Interviewer: What is the target, and where does the binder sit?

Designer: It is a CSD domain-containing protein from Actinomycetes, possibly a single domain of it. An antibody Fv is modelled against its strands and neighbouring loops, where aromatic and charged side chains lie close together. Every structure and outcome here is a computed prediction, not a laboratory measurement.

Interviewer: The target sequence is: MVPATVYRWKPTNGTGVIRTDDGTYVWFHVSDLDGLRYADVHEGLPVEVVIDWTPQDKFECRAEHVRPPSPLSAP

The starting antibody is: VH: EVQLVQSGAEVKKPGASVKVSCKASGYTYTDYSMHWVRQAPGQGLEWIGGINVVIGLAFYRRKFQGRVTMTADTSTSTVYMELSSLRSEDTAVYYCARGKGLFDDNFPYWGQGTLVTVSS VL: DVQVTQSPSSLSASVGDRVTITCRSSQSVFKTDIFNDISWYLHKPGKAPQLLIYEASNRESGVPDRFSGSGSGTDFTLTISSLQPEDFATYYCQQDYTIPDTFGQGTKVEIK

In silico complex, binder last:
Amino acid sequence: MVPATVYRWKPTNGTGVIRTDDGTYVWFHVSDLDGLRYADVHEGLPVEVVIDWTPQDKFECRAEHVRPPSPLSAP
Amino acid sequence: EVQLVQSGAEVKKPGASVKVSCKASGYTYTDYSMHWVRQAPGQGLEWIGGINVVIGLAFYRRKFQGRVTMTADTSTSTVYMELSSLRSEDTAVYYCARGKGLFDDNFPYWGQGTLVTVSS
Amino acid sequence: DVQVTQSPSSLSASVGDRVTITCRSSQSVFKTDIFNDISWYLHKPGKAPQLLIYEASNRESGVPDRFSGSGSGTDFTLTISSLQPEDFATYYCQQDYTIPDTFGQGTKVEIK
């Protein structure tokens, strides 16, 4: 799990892009949300992500899980 | 091989409703949203809204809020757009469109269009 | 909402002319190197719109190389380097940076 932030969000498509602190762009689908509500997703939302290094569209990787930040790993 | 096939032309009176279908084939229907765009005579292209076909949640341009409903039927791979309280300015060709990828709304795939005519 | 405005609204041109159409967004539609959210379409009566350019400068598959796009942020250009008879049509820019997606008013390219 790595700390990251929701960078882009398109609710019509149910897809978005997460940016990790080191600059990796991670595509995600609403089905990858784990402990997060669809309605709470917005640009700037802090998250933790499990990365699947399978490319999606122009993105080098996709999310396996997108979770709320752990209290112990929160900035 | 992506194909979007729309229902046929409709003639309606003011105040009525119209429901246009868009049947998808040639791709995994549940991976992609569907968007609707119209063009009235002498006018430009106008985005109406889009629907996530898995969760069935739709977003509409504000001017259509309260008059448009988009629904999806996964068993037939078909998206519907219903427009109610029709006015003469709703006369247009209505298109369904699908994005190139799963995030961006750049549309290489379009239905053939459905002419909806609203007249007294 | 982000609006996009095209210029000119129409133009007359001859086969072989270089044609330039501009699109201006009311807000930046650029976010880092991987998001530059303008697309260009060609539209003829009785046909569905045809995607020409996506992400400001990428040519869609099957689109001739006389079509090119450029720009970032708020100012974007579609260029047709040598106009062909089949290029007489209406052209639209479109932003997809934020919902609602919006199209420009269109630019009608007519034969002189």

We number sequentially along each chain, with H: for heavy, L: for light and no prefix for the target. Each step is compared with the best design so far. What does H:F103S + L:Y97G do?

Designer: It comes out behind the start in the prediction. H:F103, in CDR-H3, lies across R8, K10, T15, G16, V17 and F59; serine trades that for hydrogen bonds to R8 and D57. In CDR-L3, glycine gives up L:Y97's hold on R8. The new polar bonds probably cannot replace the lost aromatic surface.

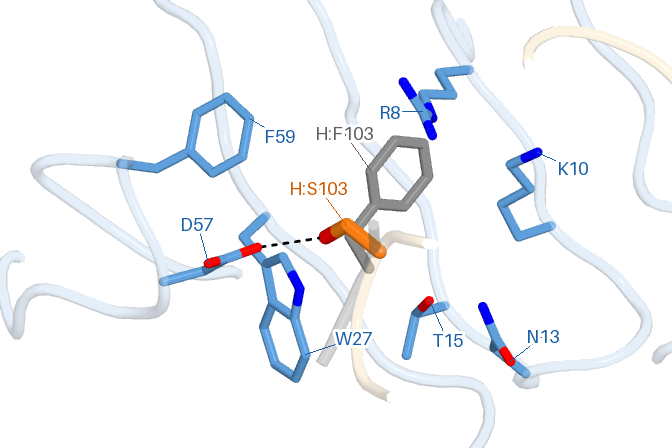
H:F103S near R8, K10 and D57, with the old side chain gray, the new one orange and target residues blue. The close-ups each come from a single predicted structure, whose polar contacts are dashed; the text counts only contacts that most of the models share.

Interviewer: And H:F103Y + L:Y97E?

Designer: That falls far behind. No reliable pose emerges, so contacts cannot say whether the added hydroxyl or the new acid is responsible.

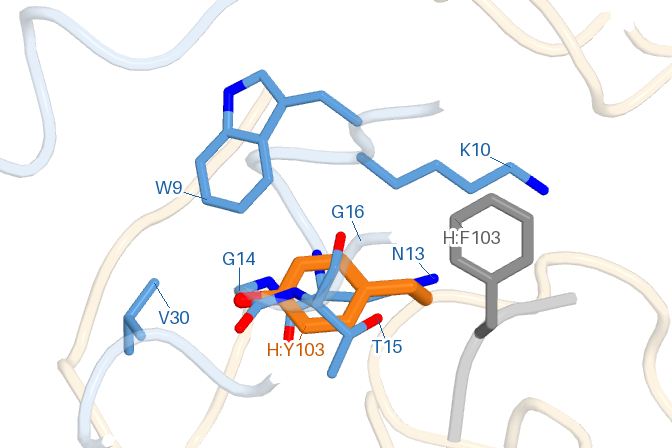
H:F103Y laid onto the earlier design's pose, near K10, N13 and T15.

Interviewer: What about H:G101V + L:F35Q?

Designer: The prediction puts it behind. Valine in CDR-H3 makes fuller contact with D57. But L:F35, in CDR-L1, nestles among Y7, R8, V17, K58 and F59, while glutamine reaches only K58. A polar amide seems a poor match for that largely hydrophobic patch.

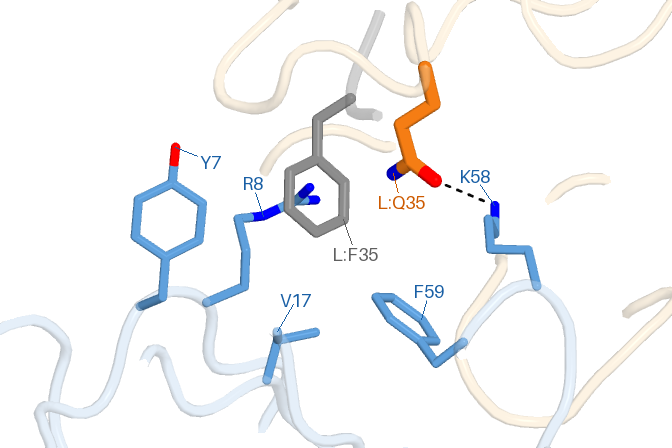
L:F35Q among Y7, R8, V17, K58 and F59.

Interviewer: How does L:I34G + L:D96S fare?

Designer: It comes out far behind, with no dependable placement. The mutations remove the isoleucine resting on Y25 and F59 and the CDR-L3 aspartate that forms a salt bridge with K10. Either loss could matter.

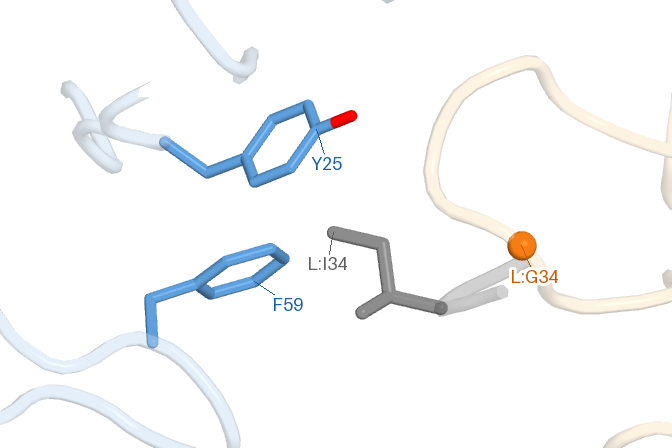
L:I34G overlaid on the earlier design's pose, beside Y25 and F59.

Interviewer: And H:L57I + L:T32S?

Designer: This comes out ahead in the prediction, and both mutations carry forward. H:I57, in CDR-H2, meets Y38 as leucine does. L:S32, in CDR-L1, keeps threonine's contact with Y7 and hydrogen bond to Y25. These unchanged contacts don't explain the gain.

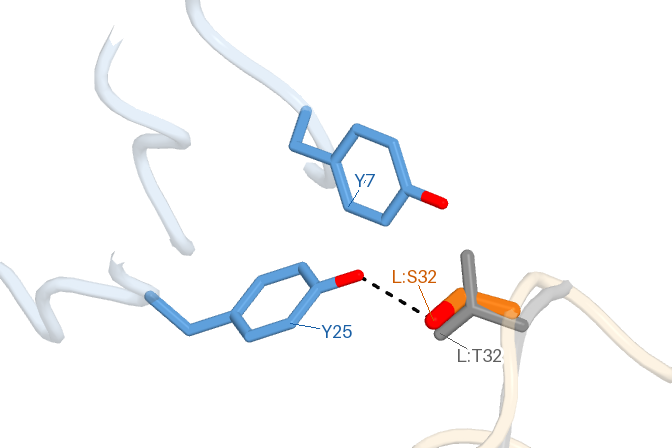
L:T32S beside Y7 and Y25.

Interviewer: What happens with H:F103Y + L:F35Y?

Designer: It lands far behind the new best design so far. H:Y103 hydrogen-bonds to R8, but both rings lose V17 and F59, and the salt bridge from H:D104 to K58 goes. The hydroxyls may be hard to accommodate against those nonpolar side chains.

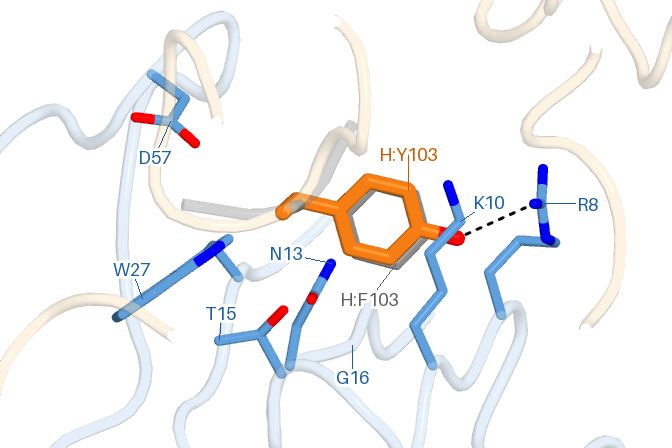
H:F103Y near R8, K10, N13 and G16.

Interviewer: And L:S32M + L:I34M?

Designer: Far behind in the prediction. L:M32 still touches Y7 but has no hydroxyl to bond with Y25. L:M34 keeps Y25 and F59 but loses K58, including a backbone hydrogen bond. Long, flexible side chains may unsettle CDR-L1.

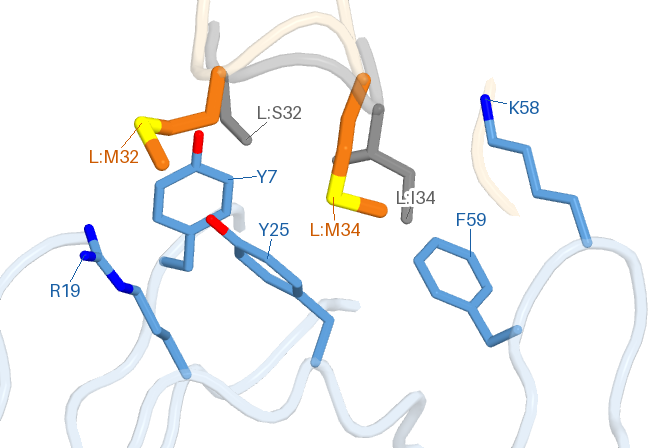
L:S32M + L:I34M near Y7, Y25, K58 and F59.

Interviewer: What about H:D104W + L:F35K?

Designer: That pair comes out far behind, and its pose is uncertain. It removes the CDR-H3 acid paired with K58 and puts a positive charge near R8 and K58, so repulsion is plausible.

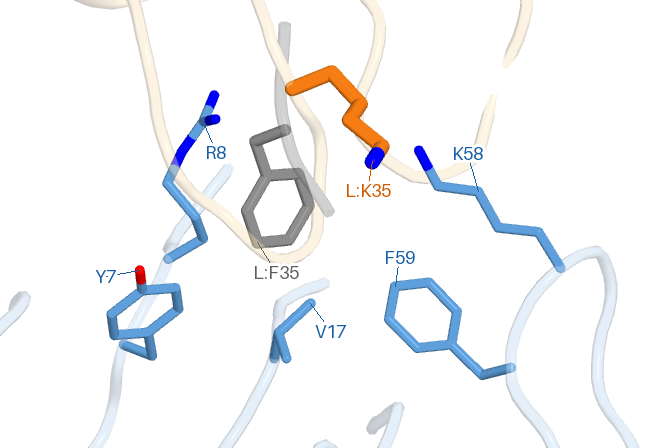
L:F35K with Y7, R8, V17, K58 and F59.

Interviewer: How about H:G50S + L:F35L?

Designer: It comes out about level and isn't kept. Serine in CDR-H2 only grazes T12, like glycine. Leucine holds Y7 and R8 while letting go of V17, K58 and F59, which suggests a smaller hydrophobic residue can suffice in this pairing.

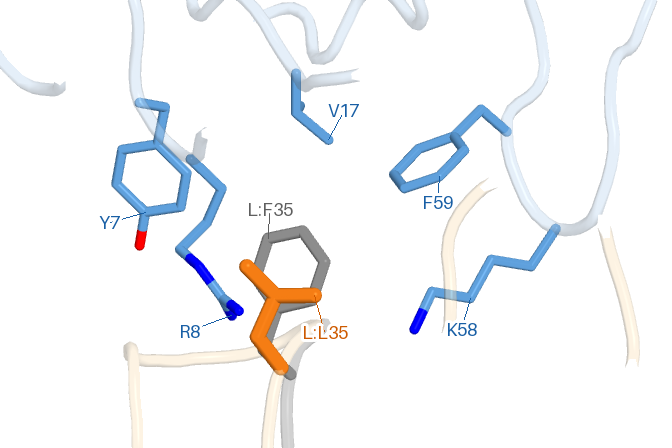
L:F35L amid Y7, R8, V17, K58 and F59.

Interviewer: And H:G50Y + L:F35W?

Designer: The prediction puts this ahead, so both mutations join the best design so far. Tyrosine rests against T12, which glycine scarcely reaches. Tryptophan covers Y7, R8, V17 and F59, though not K58. Heavy-chain hydrogen bonds around T12 and N13 also rearrange. Larger rings may fill the interface better, but neither can take the credit alone.

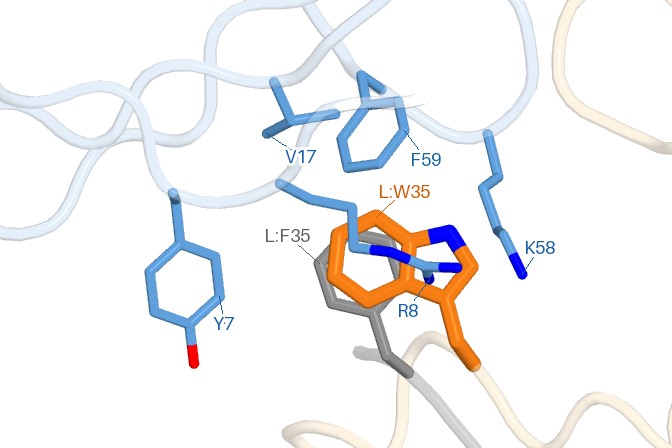
L:F35W among Y7, R8, V17, K58 and F59.

Interviewer: What does L:K31D + L:W35I do?

Designer: It comes out far behind that design. L:K31, in CDR-L1, forms a salt bridge with E43; aspartate keeps contact with Y7 but loses the bridge, and may repel E43. Isoleucine misses V17 and F59, and CDR-H2 loses Y38.

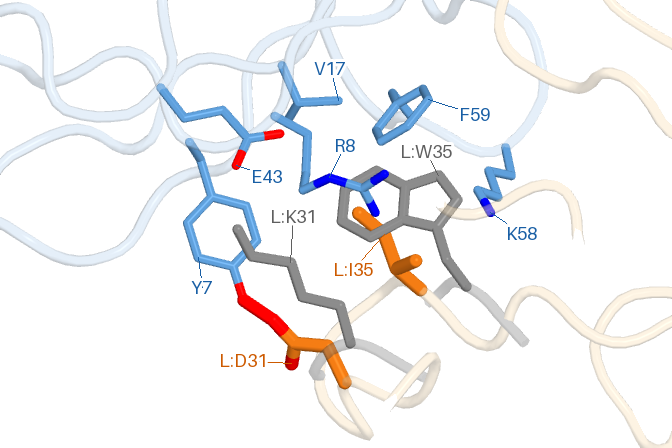
L:K31D + L:W35I near Y7, V17, E43 and F59.

Interviewer: And H:S33T + H:F103P?

Designer: This step ends far behind, without a trustworthy pose. H:S33, in CDR-H1, normally bonds to N13, and H:F103 makes a backbone hydrogen bond to K10. Proline removes the aromatic ring and the backbone NH, which could distort CDR-H3, though threonine's share is unknown.

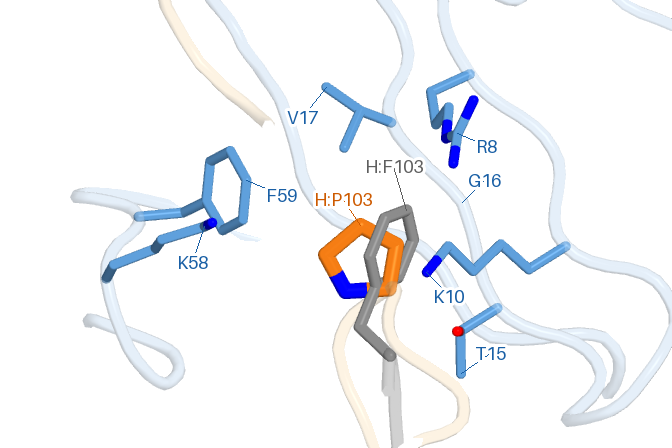
H:F103P with R8, K10, T15, G16 and V17.

Interviewer: What about L:K31D + L:Y97G?

Designer: In the prediction it trails far behind. Aspartate loses the E43 bridge and the hydrogen bond to Y7's backbone. Glycine merely brushes R8, which tyrosine both leans on and bonds through the backbone. Both light-chain loops appear to lose an anchor.

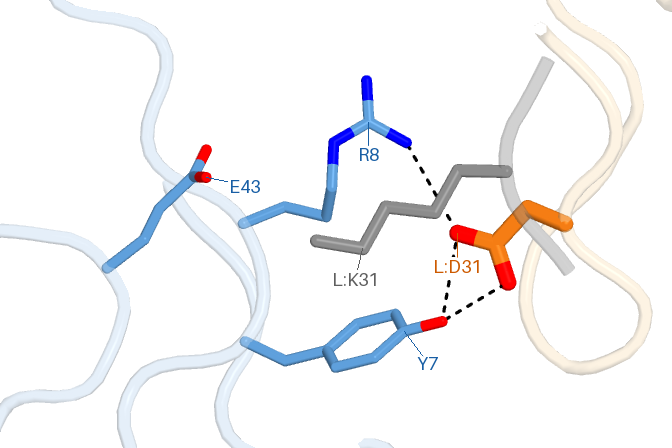
L:K31D beside Y7, R8 and E43.

Interviewer: How does H:N52P + L:D96N fare?

Designer: It comes out far behind, and cannot be placed reliably. Proline lacks the amide with which H:N52, in CDR-H2, bonds to T12's backbone. Asparagine keeps roughly L:D96's shape but not the charge that pairs with K10. Either could be the cause.

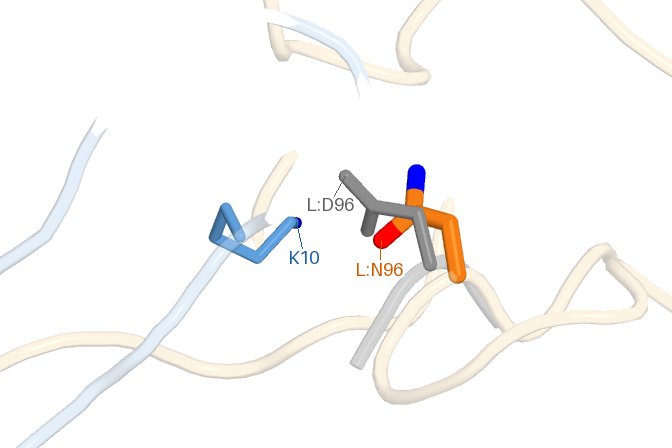
L:D96N laid onto the earlier design's pose, beside K10.

Interviewer: And L:K31W + L:Y97N?

Designer: The prediction leaves it far behind. Tryptophan finds R8, V17 and F59 but abandons Y7 and E43. Asparagine keeps the backbone bond to R8 without tyrosine's packing. The new hydrophobic contact apparently doesn't repay those losses.

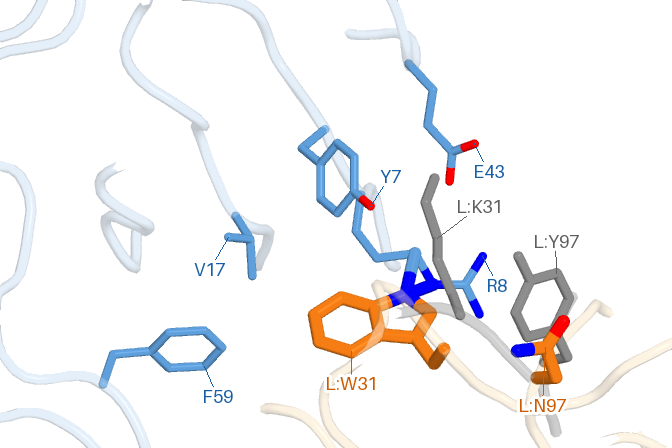
L:K31W + L:Y97N near Y7, R8, V17, E43 and F59.

Interviewer: What happens with H:L102N + L:S32M?

Designer: It comes out behind. Asparagine in CDR-H3 keeps the backbone bonds to N13 and T15 and adds hydrogen bonds to W27 and D57. Methionine spreads over Y7, Y25 and F59 but drops serine's bond to Y7. Meanwhile L:I34 loses Y25 and L:W35 loses Y7, so methionine may be crowding its neighbours.

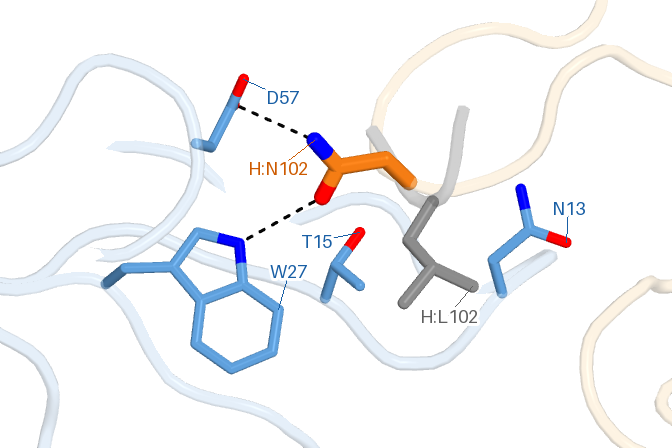
H:L102N with N13, T15, W27 and D57.

Interviewer: And H:D105T + L:S32M?

Designer: Far behind in the prediction, with no settled pose. Threonine cannot supply the salt bridge that H:D105, in CDR-H3, makes with K10, and methionine removes the hydroxyl bonded to Y7. Both are plausible costs.

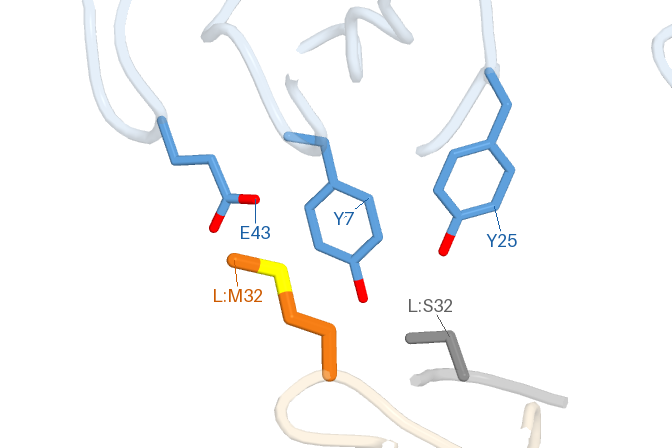
L:S32M overlaid on the earlier design's pose, near Y7, Y25 and E43.

Interviewer: What about L:K31D + L:W35V?

Designer: It comes out far behind. Aspartate stays with Y7 but loses E43, while valine touches only K58, leaving tryptophan's patch. The bridge from H:D105 to K10 also goes. Reversed charge and reduced bulk may both contribute.

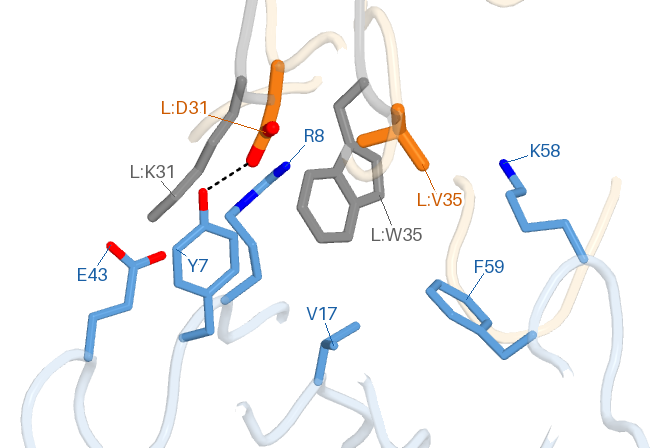
L:K31D + L:W35V near Y7, E43, K58 and F59.

Interviewer: Which design is best overall?

Designer: The one carrying H:G50Y + H:L57I + L:T32S + L:F35W. It comes out ahead of the start, with moderate confidence in its predicted interface.

Its sequence is: VH: EVQLVQSGAEVKKPGASVKVSCKASGYTYTDYSMHWVRQAPGQGLEWIGYINVVIGIAFYRRKFQGRVTMTADTSTSTVYMELSSLRSEDTAVYYCARGKGLFDDNFPYWGQGTLVTVSS VL: DVQVTQSPSSLSASVGDRVTITCRSSQSVFKSDIWNDISWYLHKPGKAPQLLIYEASNRESGVPDRFSGSGSGTDFTLTISSLQPEDFATYYCQQDYTIPDTFGQGTKVEIK

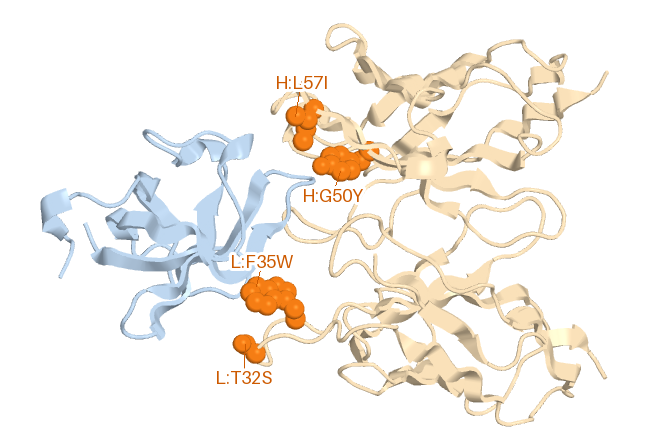
The whole final complex, with the target pale blue, the binder pale orange and side chains that differ from the start as orange spheres.

Interviewer: So what does this target want from a binder?

Designer: The mutations come in pairs, so single-position lessons are inferences. The predictions favor a hydrophobic centre: phenylalanine at H:103 over T15, G16 and V17, and a large nonpolar side chain at L:35 against Y7 and R8. Tryptophan there does best, paired with H:Y50 on T12.

Around that centre, they favor keeping complementary charges: L:K31 for E43, and L:D96 and H:D105 for K10. L:D37 and L:E55 also pair with R8 and K58, though neither is varied. The favored design has L:Y97 against R8, a small hydroxyl at L:32 beside Y7, and isoleucines at L:34 and H:57 against Y25 and Y38.

They disfavor pairs that replace H:F103, even with tyrosine, remove those salt bridges, strip the ring from L:97, put methionine at L:32, or bring glutamine or lysine into L:35. New contacts tend not to pay when existing ones are lost to make them.